Designing a minibinder for very short patch repair endonuclease

The surface to be covered belongs to very short patch repair endonuclease from Alphaproteobacteria. It spans helices and loops and mixes aromatic, polar and charged side chains.

Target sequence: MADVVDQATRSRMMSGIRGKNTRPEMALRKALHRSGLRYRLHGAHLPGRPDMVLSSRRAVILVHGCFWHRHAGCHWCSTPASRPEFWAAKFDRNMTRDCEVVDALHAEGWRVAIVWECGLRAAYLNETVERVLAWVWSESGDFESDVVRPRVDSPLTRRASL

Starting binder, 91 residues: MSQKLLKELLEAYDKMVESGDDEDAARKFQDAALDLAAANGYDDDVGQYAFNRVMTESSDEGSRELDRALDAFERSGATTLDEFIDAFLNQ

The two are predicted to dock like this:
Amino acid sequence: MADVVDQATRSRMMSGIRGKNTRPEMALRKALHRSGLRYRLHGAHLPGRPDMVLSSRRAVILVHGCFWHRHAGCHWCSTPASRPEFWAAKFDRNMTRDCEVVDALHAEGWRVAIVWECGLRAAYLNETVERVLAWVWSESGDFESDVVRPRVDSPLTRRASL
Amino acid sequence: MSQKLLKELLEAYDKMVESGDDEDAARKFQDAALDLAAANGYDDDVGQYAFNRVMTESSDEGSRELDRALDAFERSGATTLDEFIDAFLNQ
Repeated sequence: MADVVDQATRSRMMSGIRGKNTRPEMALRKALHRSGLRYRLHGAHLPGRPDMVLSSRRAVILVHGCFWHRHAGCHWCSTPASRPEFWAAKFDRNMTRDCEVVDALHAEGWRVAIVWECGLRAAYLNETVERVLAWVWSESGDFESDVVRPRVDSPLTRRASL
Repeated sequence: MSQKLLKELLEAYDKMVESGDDEDAARKFQDAALDLAAANGYDDDVGQYAFNRVMTESSDEGSRELDRALDAFERSGATTLDEFIDAFLNQ
């Protein structure tokens, strides 16, 4: 008798919402904090539950996984080979929700930053943080981090054996 | 050796396959791949690339490559992680 996933767990899975404090979110949060930026976590009452909220700057930051949120042109935005109709529908729902979230945040007077995971990897983290900080203190509207490519010549990079 | 992380990877992979690539299960498999690669000192990109490769191969072919790598990893020493990563990063 294998237990079926309970209804609350199924509802979370069906929503496509991950828990907070993902690896790329933590990397960005720590780097911004180290740079002196103060923000609040838990935009729970805001559209899309932004990862970081800077009320004094009317700014929110959303961290997006490149695979899940379909970062156009990105190396990490690969397309699953199996079950193509299933994945296409899932990605379409995710992309539609992403657009609706940004529109709702704009309607409430927020400036929105989309920061993609590819820019939060170690090789690019400092540059991405600098650009986010510059945007936060500017009067500019929205921000979106660049598409970056892998920095390694081979997909596999090893350090010496332990 | 990261045997705990390997068990978590295997469990997450099995659940992803059993659920027909359910998003929460696939995200957990992604996290497990990232954790295993990081714990063994690999570049940030390696775990993500391994995940992407599994997702971009046919279910039959991807399963066989992962099974081979995991079997080799379970049966041998430190070089099996390298073989696992090679199986999913190099064609």

All structures and binding changes here are computed by a model that assesses predicted interfaces, and none is measured. Each variant is made from the current lead and displaces it only if predicted to bind better. Replacements always refer to the binder. The first lead is the starting design, which the model cannot place reliably on the target.

1. Is there any binding benefit from V46E? Result: None; it is a predicted liability. Helix 3 exchanges a small hydrophobic side chain for an acid. Neither design docks convincingly, so contacts cannot explain the loss.

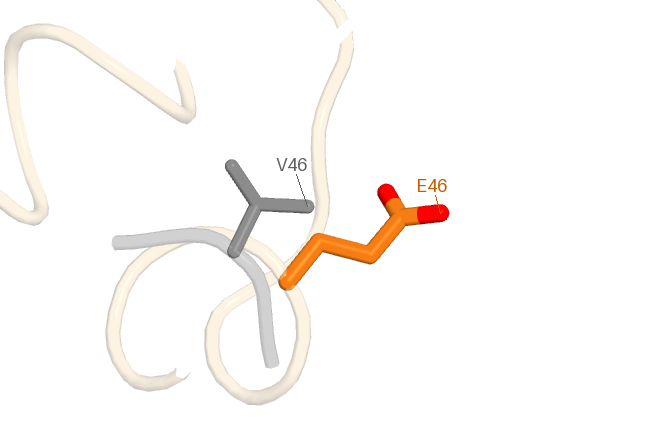
V46E, with the old binder laid onto the new pose, the old side chain gray and the new orange; target residues, blue in close-ups, are too distant to appear. Dashes in these pictures mark polar contacts in a single prediction; the description keeps to bonds found in a majority of the models.

2. Claim: R27E binds better than the current lead. Agree or disagree? Result: Disagree; it is predicted to bind worse. This reverses a charge in helix 2, but the binder's placement remains uncertain, and so does the cause.

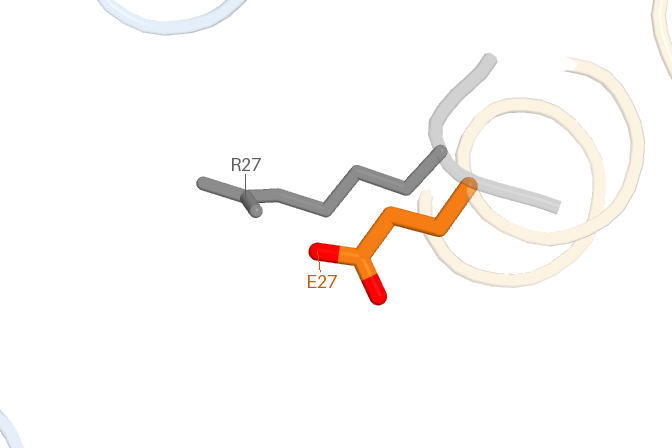
R27E, with the old binder laid onto the new pose and no target residue near enough to draw.

3. Does N52D+S59Y give a stronger binder, a weaker binder or no change? Result: A weaker binder, as modelled. An amide in helix 3 becomes an acid and a loop serine becomes aromatic. There is still no dependable pose, and neither replacement can be blamed individually.

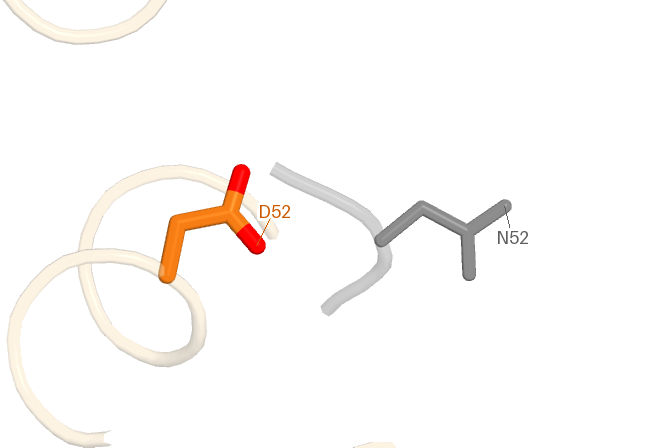
N52D, with the old binder overlaid on the new pose and no target residue in range.

4. Is A26L+F51V favourable for binding? Result: No, the prediction is unfavourable. Helix 2 gains bulk while helix 3 loses an aromatic ring. With the docking unresolved, contacts offer no explanation.

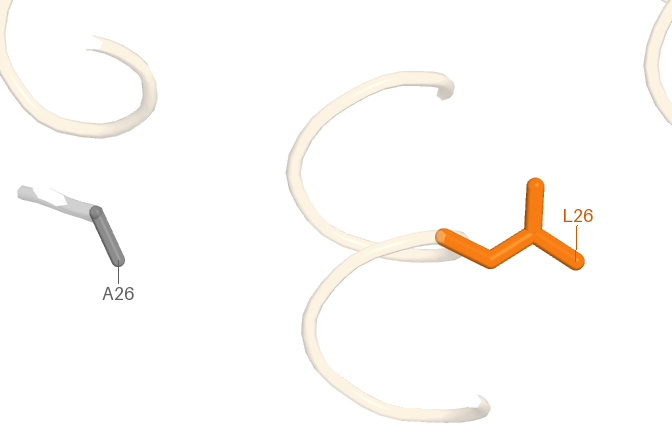
A26L, with the old binder overlaid on the new pose and no target residue nearby.

5. Does D21M bring any binding benefit? Result: Yes, a predicted benefit. The binder now adopts a credible pose, with its loop residue M21 against target F86 and W87. A flexible, nonpolar methionine probably suits these rings better than a carboxylate, which is costly to remove from water. This variant becomes the lead.

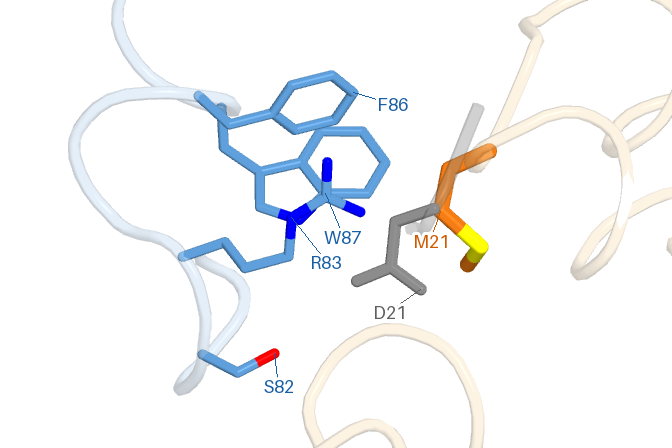
D21M with target S82, R83, F86 and W87.

6. Claim: D44N+E57D improves on the current lead. Agree or disagree? Result: Disagree; predicted binding is far worse. In the lead, D44 in helix 3 forms a salt bridge with target R23 and rests against target R121, while the binder's loop residue E57 grazes target S82. The variant has no reliable placement. Neutralizing an acid beside arginines is a plausible cause, though the replacements are not tested apart.

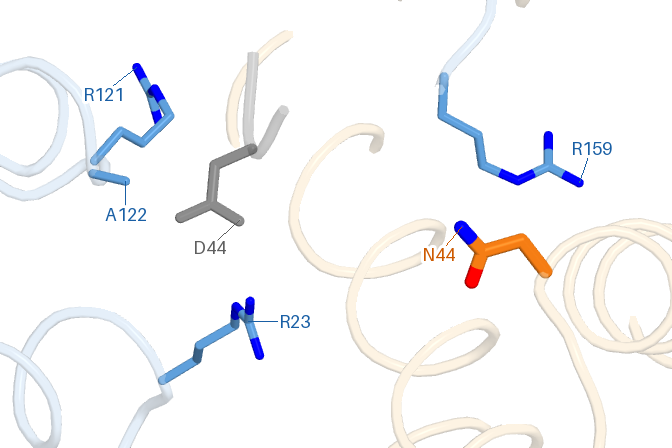
D44N laid onto the earlier pose, with target R23, R121, A122 and R159.

7. Where does E23K+D43P belong: stronger, weaker or unchanged? Result: Far weaker, by prediction. Binder E23, in helix 2, lies against target W68 and hydrogen-bonds to target N94, and binder D43, in a loop, touches target V152. After replacement, the docking becomes uncertain. The charge reversal, proline's restriction of the backbone, or both could be responsible.

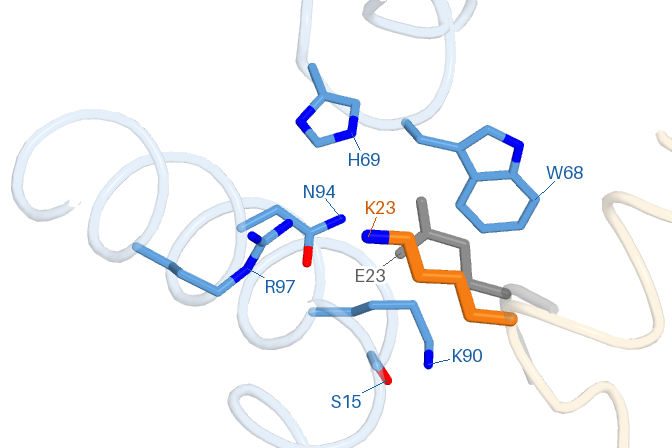
E23K laid onto the earlier pose, with target residues including W68, K90 and N94.

8. Is A38E a favourable change? Result: It is predicted to be about neutral. In helix 2, a glancing contact with target R23 becomes a salt bridge. However, the pose shifts, separating binder D45 from target P150 and R151, and binder Y49 from target W76. These losses may cancel the gain, and the lead stays as it is.

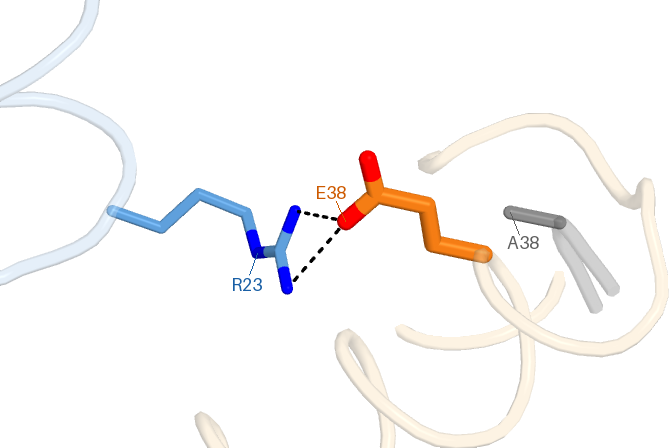
A38E with target R23.

9. Is there any binding benefit from Y42R? Result: None; it is a large predicted liability. The binder's loop tyrosine nestles against target T157, R158 and R159, and with arginine in its place the model cannot settle on a pose. Losing the ring and bringing positive charge toward those arginines are both likely costs.

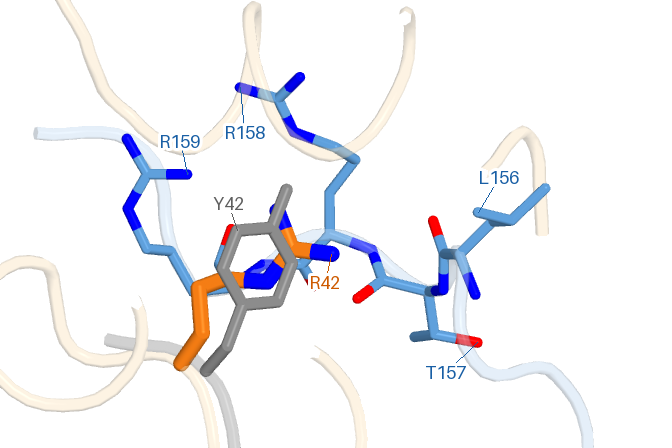
Y42R laid onto the earlier pose, with target L156, T157, R158 and R159.

10. Claim: D45E+A72V is a better binder than the current lead. Agree or disagree? Result: Agree, it is predicted to bind better. In helix 3, E45 keeps the contact with target W76 but gives up target P150, R151 and V152 and a salt bridge to target R121. Position 72, in helix 4, has no lasting target contact in either form. The binder shifts so that helix 5 engages, with L81 against target W76 and R149, and D82 salt-bridged to that arginine. The gain may come from this repositioning, and both replacements are carried forward.

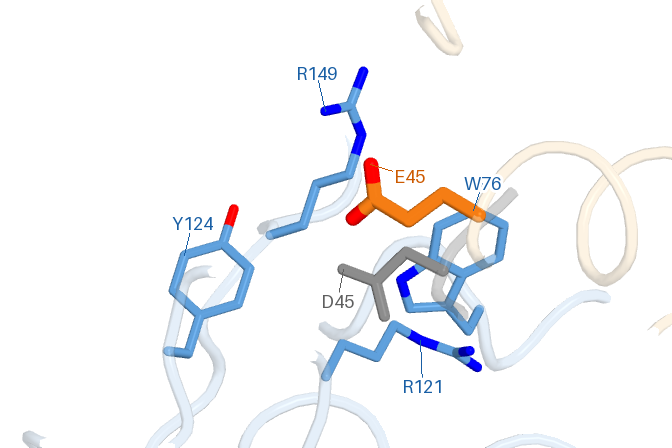
D45E, with the old binder laid onto the new pose, beside target W76, R121, Y124 and R149.

11. Is E57Y+R75K stronger, weaker or unchanged? Result: Stronger, according to the model. Binder loop position 57 keeps its hydrogen bond to target S82, made through its own backbone, and position 75 in helix 4 makes no steady contact before or after. The pose adjusts, and binder D44 gains a hydrogen bond to the backbone of target A122. The benefit may be indirect and cannot be assigned to either replacement. Both join the lead.

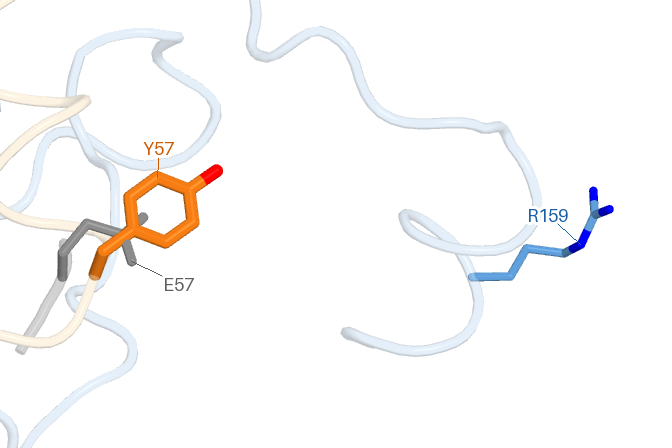
E57Y with target R159.

12. Would A26V+L89E favour binding? Result: No, it is computed to be strongly unfavourable. In helix 2, A26 touches target W68, and valine also reaches target W87. Position 89 in helix 5 has no consistent contact either way. Binder M55 gains target P80 and A81, but binder M21, E23 and D44 lose contacts with target F86, N94 and R121, respectively. Extra bulk may disturb the fit, though this pair alone cannot establish that.

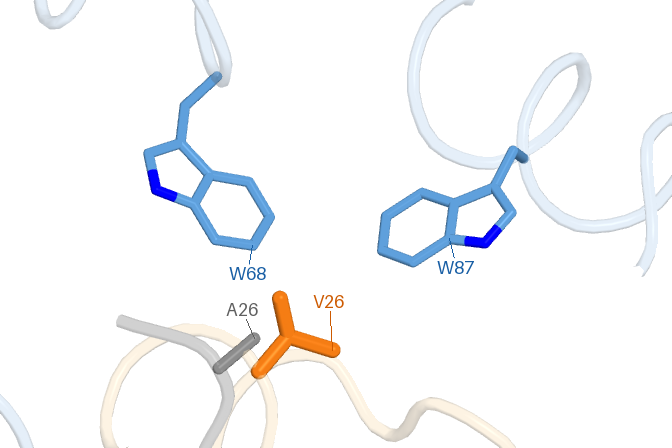
A26V in the paired variant, with target W68 and W87.

13. Is there any binding benefit from A26V alone? Result: None; the predicted loss is again large. Valine touches the same tryptophans and the pose shifts. Binder N52 and M55 gain contacts, but binder E23 loses its hydrogen bond to target N94, D35 its salt bridge to target R23, and F51 its packing against target W68. A26V is thus harmful without L89E, probably because branched valine crowds a place where alanine fits.

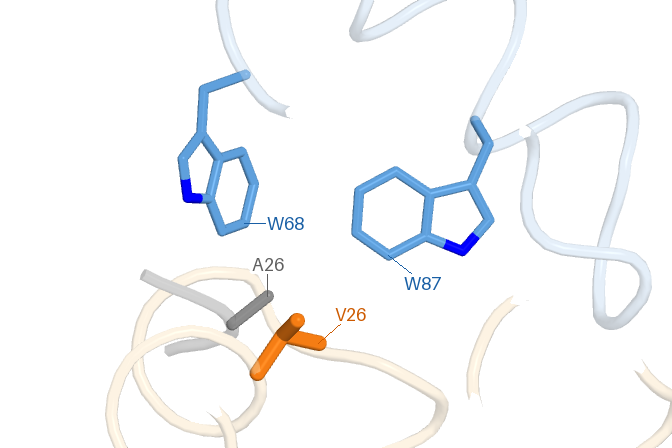
A26V alone, with target W68 and W87.

14. Claim: N40M+Q48E outperforms the current lead. Agree or disagree? Result: Disagree; modelled binding is far worse. Position 40 in helix 2 never steadily meets the target. In helix 3, E48 retains glutamine's contact with target W76 and adds a salt bridge to target R121. Its neighbours also gain contacts, yet binder F51 leaves target W68, and binder D44 and N52 lose hydrogen bonds to the backbones of target A122 and W76. Those losses may outweigh the gains, although neither replacement is isolated.

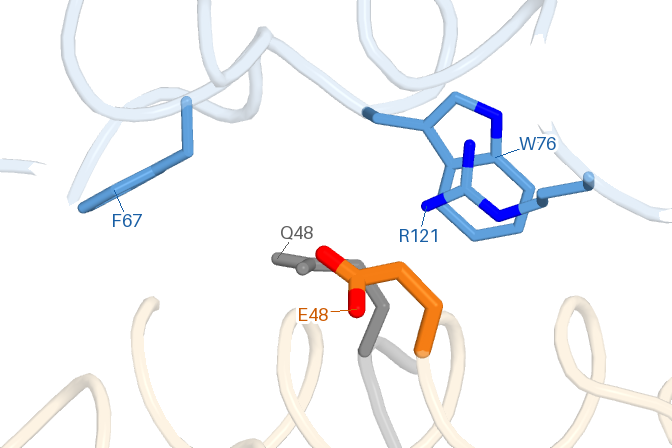
Q48E with target F67, W76 and R121.

15. Which bin fits S59E+A69L: stronger, weaker or no change? Result: A stronger binder is predicted. The loop serine has no stable target contact, whereas glutamate just brushes target S82. Position 69 in helix 4 stays off the interface. The pose shifts, but the contacts do not explain the improvement. Both replacements are kept.

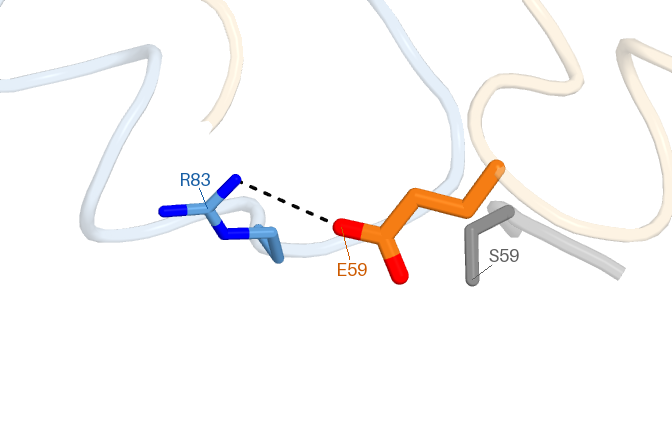
S59E with target R83.

16. Is E23M+R53W favourable for binding? Result: No, it is predicted to be unfavourable. Methionine in helix 2 preserves the contact with target W68. In helix 3, arginine's hydrogen bond to the backbone of target L156 gives way to a tryptophan that only skims target P155 and L156. As the pose moves, binder D31 gains a salt bridge to target R23 and binder L81 loses target R149. The lost hydrogen bond may matter, but either replacement could contribute.

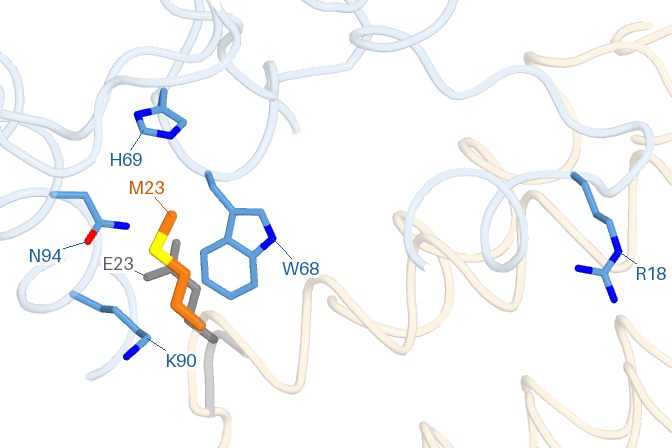
E23M with target R18, W68, H69, K90 and N94.

The best design is variant 15, which carries D21M+D45E+E57Y+S59E+A69L+A72V+R75K. It has a confidently modelled interface and is predicted to bind far better than the start.

Final sequence: MSQKLLKELLEAYDKMVESGMDEDAARKFQDAALDLAAANGYDDEVGQYAFNRVMTYSEDEGSRELDRLLDVFEKSGATTLDEFIDAFLNQ

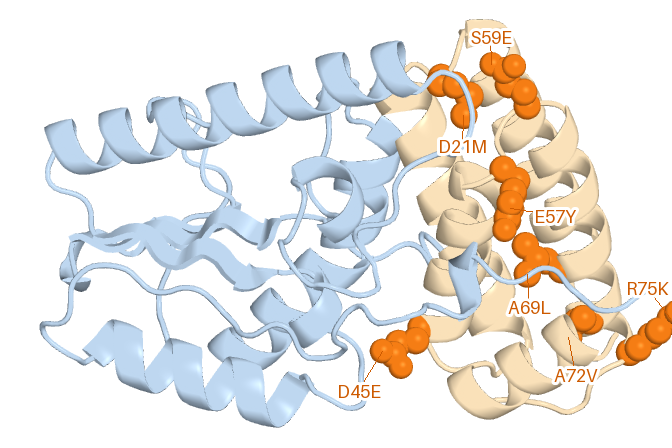
The final complex, with the target pale blue, the binder pale orange and side chains that differ from the start as orange spheres.

The predictions favour a binder that covers the target's aromatic residues with well-fitted side chains. Methionine at binder position 21, against target F86 and W87, is the only benefit traced to a single replacement. In the final model, binder F51 and M55 share target F67, binder A26 and F51 meet target W68, and binder E45, Q48, Y49 and L81 surround target W76.

Around these rings, the favoured design uses acids and hydrogen-bonding groups. Binder D35 and D82 pair with target R23 and R149, while binder D44, N52, R53 and Y57 bond to the target's backbone.

The predictions argue against valine at binder position 26 and arginine at 42. Paired replacements suggest, less firmly, keeping the acids at 23 and 44, glutamine at 48 and arginine at 53. An added salt bridge does not ensure better predicted binding when established contacts are lost along the way.